Substitutions in a minibinder against an oomycete Mrr domain protein

The target is a restriction endonuclease type IV Mrr domain-containing protein from Oomycota, possibly a single domain of it.

Target sequence: MLGTLRTNREKGLAFEQQVVRLMQTLNCELQATQQSRDGGIDHQGFWTLPDLEVDVVTQCKNESKPVGVHYVREFHGVLSFFPRTTMGLFASASGYSLYAQRFFLRMTHPAILCTVDTKSGRLTSFLLNDRAQTLLPKLTVGSLFVNQEHALALTYGDKILG

Starting binder sequence: QVKLEYPDPDPESEKIIEKIEELLEKALNAKSKKEFEKNSEKAFDYIKKQESKAPKIIIYLALKAFEIVMAQVQKKLLQKQ

Predicted starting complex, target first:
Amino acid sequence: MLGTLRTNREKGLAFEQQVVRLMQTLNCELQATQQSRDGGIDHQGFWTLPDLEVDVVTQCKNESKPVGVHYVREFHGVLSFFPRTTMGLFASASGYSLYAQRFFLRMTHPAILCTVDTKSGRLTSFLLNDRAQTLLPKLTVGSLFVNQEHALALTYGDKILG
Amino acid sequence: QVKLEYPDPDPESEKIIEKIEELLEKALNAKSKKEFEKNSEKAFDYIKKQESKAPKIIIYLALKAFEIVMAQVQKKLLQKQ
Repeated sequence: MLGTLRTNREKGLAFEQQVVRLMQTLNCELQATQQSRDGGIDHQGFWTLPDLEVDVVTQCKNESKPVGVHYVREFHGVLSFFPRTTMGLFASASGYSLYAQRFFLRMTHPAILCTVDTKSGRLTSFLLNDRAQTLLPKLTVGSLFVNQEHALALTYGDKILG
Repeated sequence: QVKLEYPDPDPESEKIIEKIEELLEKALNAKSKKEFEKNSEKAFDYIKKQESKAPKIIIYLALKAFEIVMAQVQKKLLQKQ
């Protein structure tokens, strides 16, 4: 039954666009892709940093519960079709289960798991696996917590990204 | 109540982070406007002293946290009027 709020499809598309806008503030240009295969990639683009440029492919999930391991495993399978110099970026509205995070740490493709708060459009987590860190050696992610308020800070070498 | 996290900080950076957290917590938990002004000034002065020595991520995190502390305390003071 349709309510007065957005449908699940509309919420998913809005979240995908929110991720594009957020990554743009970090100098990562993303564009929506046509899904020519079973829903594998939401965006493609490139991340421009002071000393390198990295190709990026994304998948987004705007669900109320944490992303489970099956979504991350599926993303890993999709990433196998891309060079090991292409960064996978998964964005969730509600974080990741412990099992999803464990699988992520063992992935053989460079990947980032991030969480985006849909109300503010801001990052609340930004996790790199070892292969992602190797691909982005000067990227540093810091976090802060003041009472219940969270924020992240990203730098690349001496440059503040946001 | 105040935490700054940064991967693999060297021991000197750990000490700087801990001091910033301490000073910001004192400002955040101040019981009066006078105490807040004193403690926030101490926190800001310390952060500025570290600006040329500490990694930029630490300084940026500290300044973001400072702004959040200021906003939260200001909110509390407005509600008491």

All structures and binding outcomes here are computed predictions, not measurements.

The first step changes the binder's lysine 3 to arginine. Lys3, in the opening strand, makes a backbone hydrogen bond with the target's Phe145. After this substitution, the binder is predicted to bind more tightly. Arg3 keeps the bond and lays its side chain against Phe145, which may help in this setting. This becomes the working design.

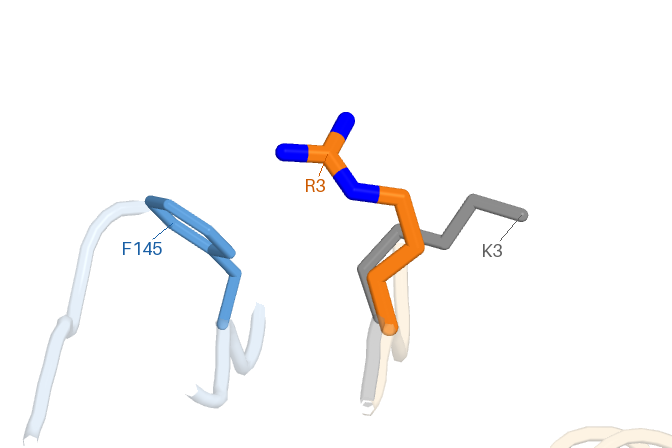
Lysine 3 to arginine beside the target's Phe145, with the old side chain gray, the new one orange and target residues blue. Dashes in these pictures mark polar contacts in a single prediction; some don't hold up in repeat predictions, and the text doesn't count them.

The next step returns arginine 3 to lysine and changes lysine 64 to isoleucine. Lys64, on the binder's third helix, touches the target's Leu144 and hydrogen bonds to the Leu152 backbone. With both introduced, the predicted affinity rises, and the pair is carried forward. Ile64 keeps only the Leu144 contact. As it is now the sole difference from the start, it earns the credit. It probably suits that greasy neighbor better, and it removes a positive charge that originally lay near the target's Arg122.

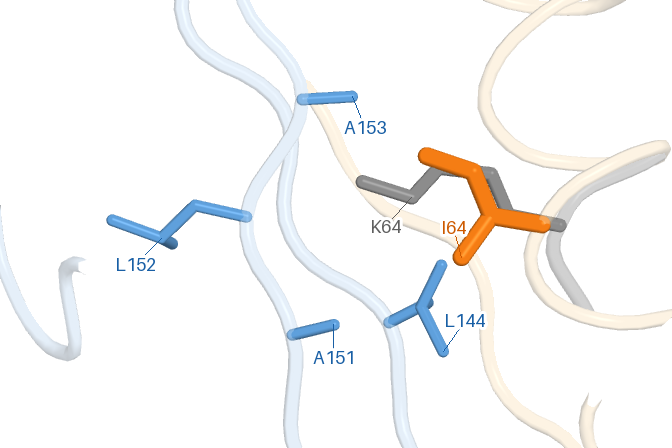
Lysine 64 to isoleucine, with the target's Leu144, Ala151, Leu152 and Ala153.

Farther back along that helix, tyrosine 60 goes to alanine. The tyrosine covers the target's Ala153, Ile160 and Gly162. In this mutant, predicted binding is preserved. Ala60 reaches only Ile160, so the ring seems dispensable, but with nothing gained the working design keeps tyrosine.

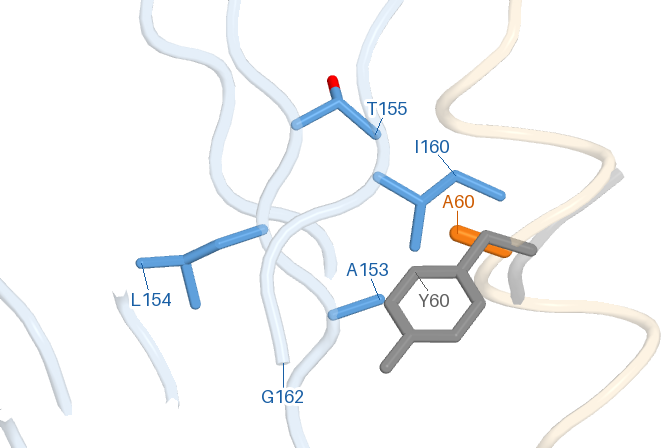
Tyrosine 60 to alanine, with the target's Ala153, Leu154, Thr155, Ile160 and Gly162.

Next comes leucine 61 to histidine. Leu61 sits against Gly142, Ser143, Leu144 and Ala153 on the target's strands. Carrying histidine, the binder is predicted to be far weaker than the working design, so leucine stays. His61 meets the same residues and even hydrogen bonds to the backbones of Gly142 and Ala153. Those bonds probably cannot repay the cost of burying a rigid, polar ring on a largely nonpolar patch.

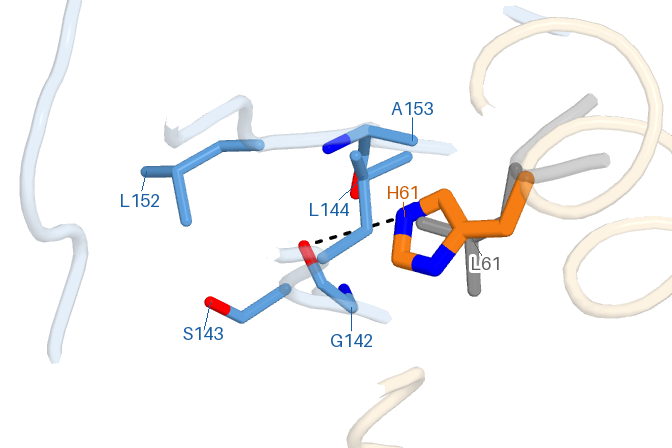
Leucine 61 to histidine, with the target's Gly142, Ser143, Leu144, Leu152 and Ala153.

The following step pairs leucine 4 to tyrosine with isoleucine 64 to tryptophan. Leu4 only grazes the target's Ser143 and Leu144, while Ile64 rests on Leu144. After these substitutions, the binder is expected to bind more loosely, and neither is kept. Tyr4 now leans on Leu144, and Trp64 leaves it for Ala151 and Leu152. The larger rings may crowd this area, though the loss cannot be assigned to either alone.

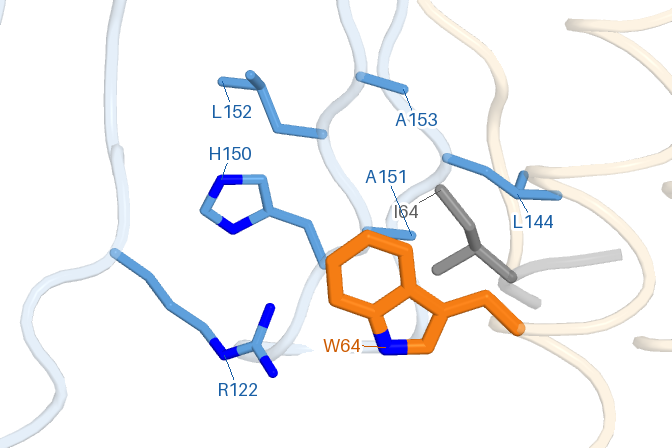
Isoleucine 64 to tryptophan, with the target's Arg122, Leu144, His150, Ala151, Leu152 and Ala153.

Lysine 56 to glutamate reverses a charge on the third helix, where the lysine lies along the target's Thr155, Asp158 and Ile160. With glutamate introduced, the computed affinity falls sharply, and the substitution is dropped. Glu56 retains only Ile160, and the binder's Ile57 loses Thr140 and Gly142. The acidic Asp158 probably favors a positive neighbor and repels a negative one.

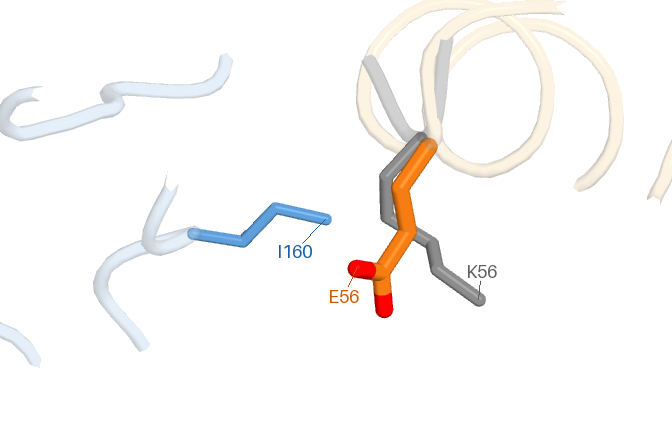
Lysine 56 to glutamate near the target's Ile160, with the old binder laid onto the new pose.

Toward the other end of the helix, glutamine 72 becomes glutamate. Gln72 hydrogen bonds to the target's Asn147, Glu149 and the backbone of Val146. In this mutant, modelled binding is about the same, and glutamine is retained. Glu72 gives up those bonds and puts a like charge near Glu149. The contacts do not explain why this costs so little.

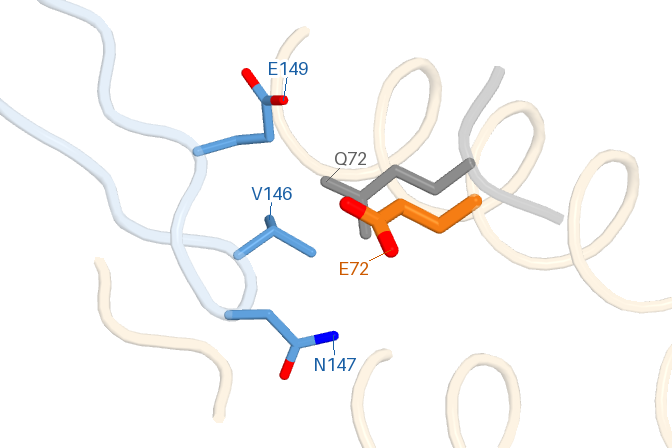
Glutamine 72 to glutamate, with the target's Val146, Asn147 and Glu149.

Back on the binder's strand, valine 2 goes to leucine. The valine just brushes the target's Phe145. Carrying leucine, the binder is about level in predicted affinity with the working design, which stays as it is. Leu2 reaches Val146, but that contact apparently adds little.

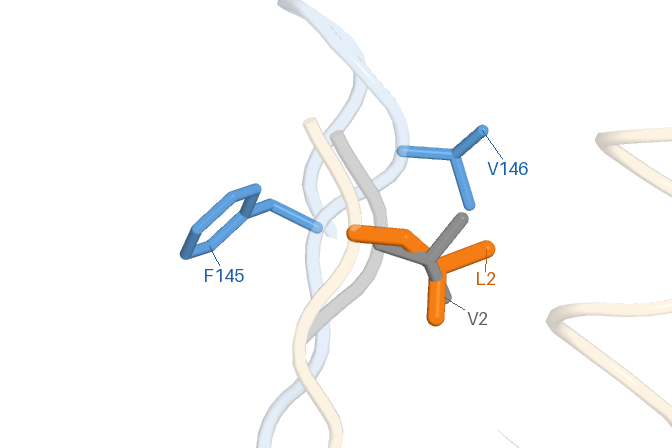
Valine 2 to leucine, with the target's Phe145 and Val146.

Another step combines glutamate 5 to aspartate with isoleucine 57 to valine. Glu5 pairs through its backbone with the target's Ser143, and Ile57 nestles among Thr140, Gly142, Ala153 and Thr155. After these substitutions, the binder is predicted to bind much more loosely, and both are discarded. Asp5 keeps the backbone bond, whereas Val57 holds only Thr155. Lost packing at 57 is the natural suspect, although this step alone cannot separate the two.

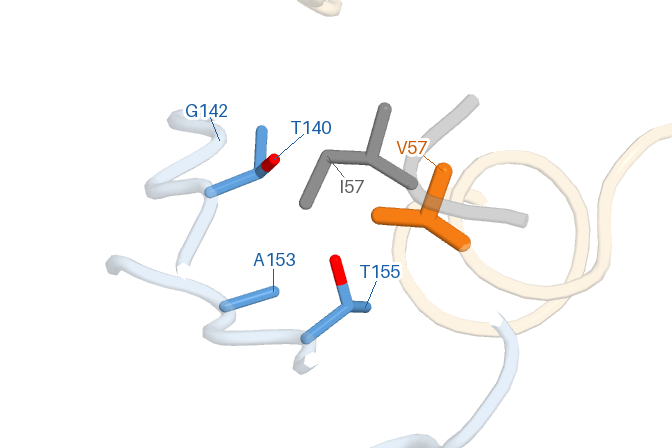
Isoleucine 57 to valine, with the target's Thr140, Gly142, Ala153 and Thr155.

Tyrosine 60 to phenylalanine removes the hydroxyl from the ring lying over the target's Ala153, Ile160 and Gly162. With phenylalanine introduced, the predicted affinity falls, so tyrosine remains. Phe60 keeps those contacts and adds Thr155. Since alanine also lacks the hydroxyl and is tolerated, neither that group nor the contacts readily account for the loss.

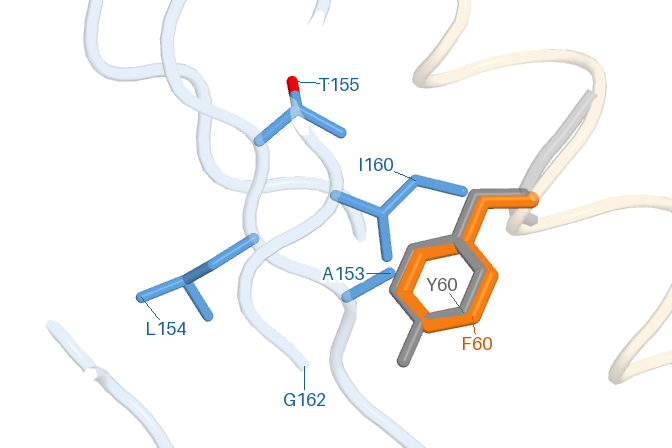
Tyrosine 60 to phenylalanine, with the target's Ala153, Leu154, Thr155, Ile160 and Gly162.

Glutamate 5 to aspartate is then made by itself, at the backbone pairing with the target's Ser143. In this mutant, predicted binding is preserved, and the working design is unchanged. Asp5 maintains the pairing. That points to Val57 as the cause of the earlier large loss, probably because the shorter side chain cannot fill the space over the target's Gly142 and Ala153.

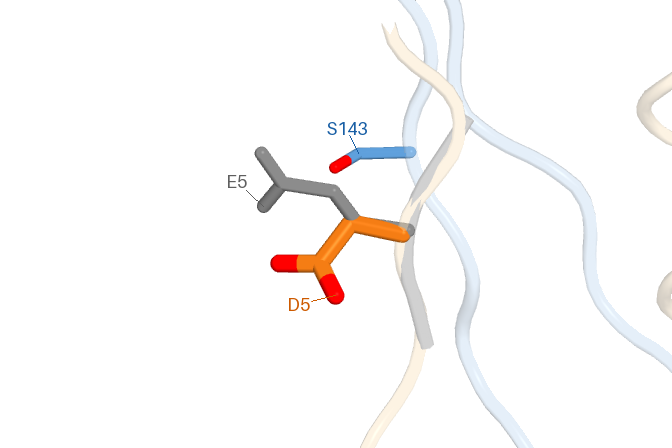
Glutamate 5 to aspartate, with the target's Ser143.

Alanine 65 to leucine enlarges a helix residue that touches the target's Leu144. Carrying leucine, the binder is expected to be much weaker than the working design, and alanine stays. Leu65 still meets Leu144, but farther along the helix Lys56 loses the target's Ile160, and Ile57 loses Thr140 and Gly142. The added bulk may wedge the helix out of its seat.

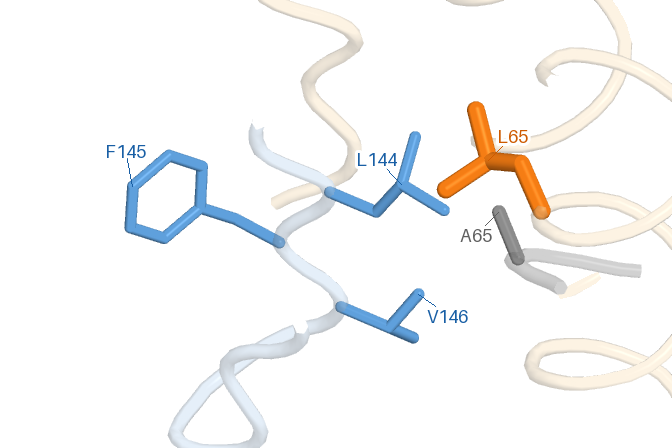
Alanine 65 to leucine, with the target's Leu144, Phe145 and Val146.

The next step takes leucine 61 to methionine, over the target's Gly142, Ser143, Leu144 and Ala153. After this substitution, the binder is expected to bind more tightly, and it becomes the working design. Met61 touches just Gly142 and Leu144, while the binder's Ile64 gains Ala153 and its Tyr60 trades Gly162 for Thr155. Methionine is nonpolar, unlike histidine, and more flexible than leucine, which may let the helix settle more comfortably.

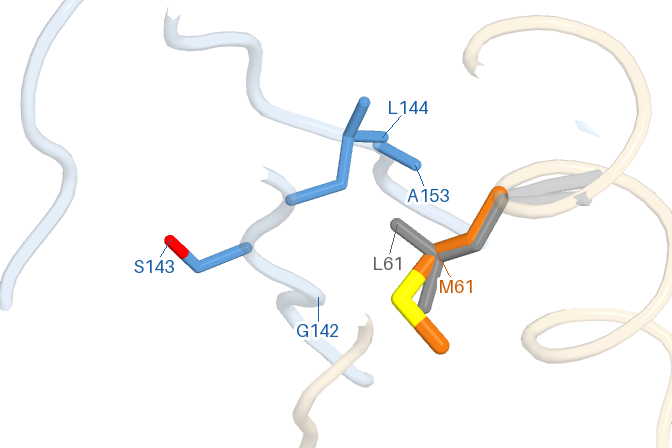
Leucine 61 to methionine, with the target's Gly142, Ser143, Leu144 and Ala153.

At the binder's N terminus, glutamine 1 becomes asparagine. Gln1 hydrogen bonds to the target's Asn147, including a link between the backbones. With asparagine introduced, the computed affinity holds steady, and the substitution is not adopted. Asn1 preserves the link between backbones, which is probably what counts here.

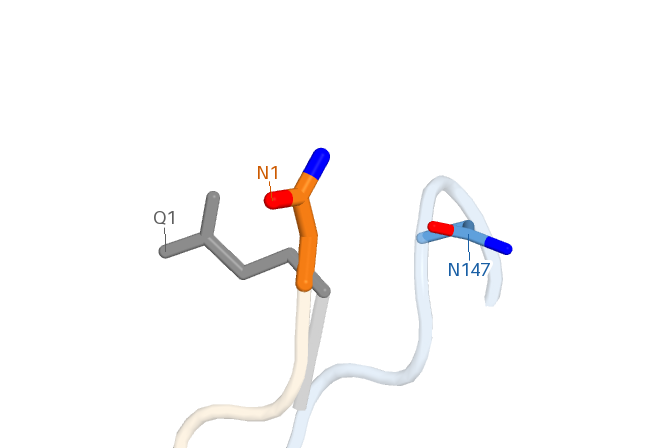
Glutamine 1 to asparagine, with the target's Asn147.

Glutamate 5 to valine removes the charge from the residue paired with the target's Ser143. In this mutant, predicted binding is essentially unchanged, so glutamate is left in place. Val5 makes the same backbone bond as glutamate and aspartate, suggesting that the side chain matters little.

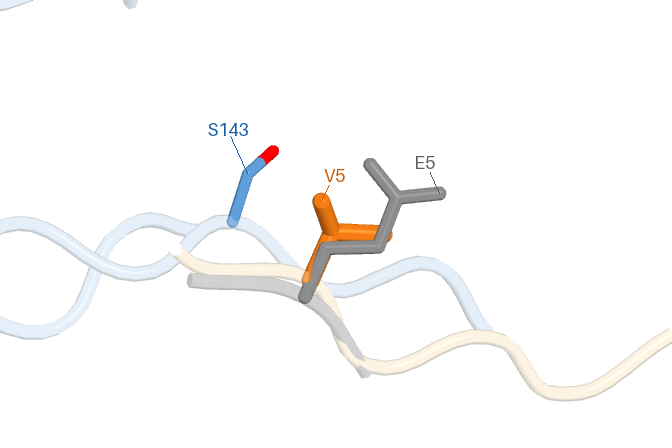
Glutamate 5 to valine, with the target's Ser143.

Lysine 3 to arginine is tried again, now alongside Met61 and Ile64, with the lysine still paired to the backbone of the target's Phe145. Carrying arginine, the binder is predicted to be about as strong as the working design, and lysine is kept. Arg3 again rests against Phe145, so its earlier benefit seems to depend on the rest of the binder.

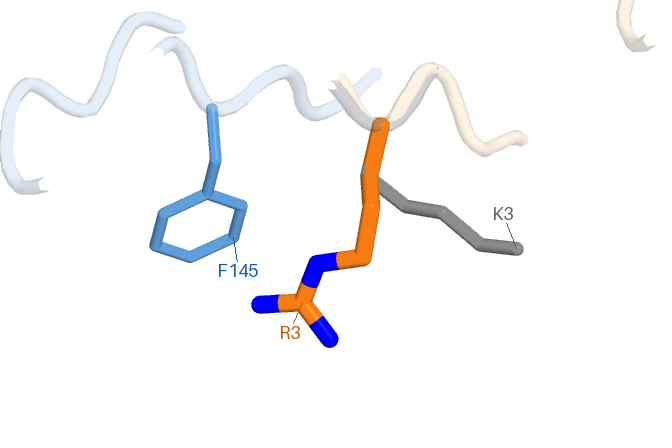
Lysine 3 to arginine, with the target's Phe145.

The best design overall therefore differs from the start by leucine 61 to methionine and lysine 64 to isoleucine. It is predicted to bind far better than the starting binder, with a confidently modelled interface.

Final binder sequence: QVKLEYPDPDPESEKIIEKIEELLEKALNAKSKKEFEKNSEKAFDYIKKQESKAPKIIIYMALIAFEIVMAQVQKKLLQKQ

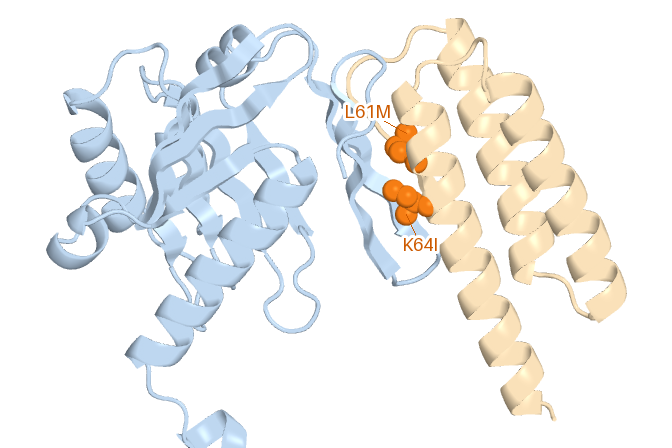
The whole final complex, with the target pale blue, the binder pale orange and the side chains that differ from the start as orange spheres.

The predictions favor a binder that pairs a strand with the target's Ser143, Phe145 and Asn147 and lays a helix across the neighboring sheet. Binder positions 1, 3 and 5 do that pairing through their backbones and tolerate the side chains tried. The helix is more demanding. It does best with isoleucine at 57 over Gly142 and Ala153, flexible methionine at 61 and isoleucine at 64 against Leu144, a small alanine at 65, and lysine at 56 beside Asp158. Ile68 and Val69 cover the target's Val146 but are untested, while the hydrogen bonds of Gln72 appear optional.

The predictions argue against an acid at 56, a shorter side chain at 57, phenylalanine at 60, a polar ring at 61, extra bulk at 65, and large aromatics at 4 and 64 together. On this surface, a close nonpolar fit appears to count for more than added hydrogen bonds.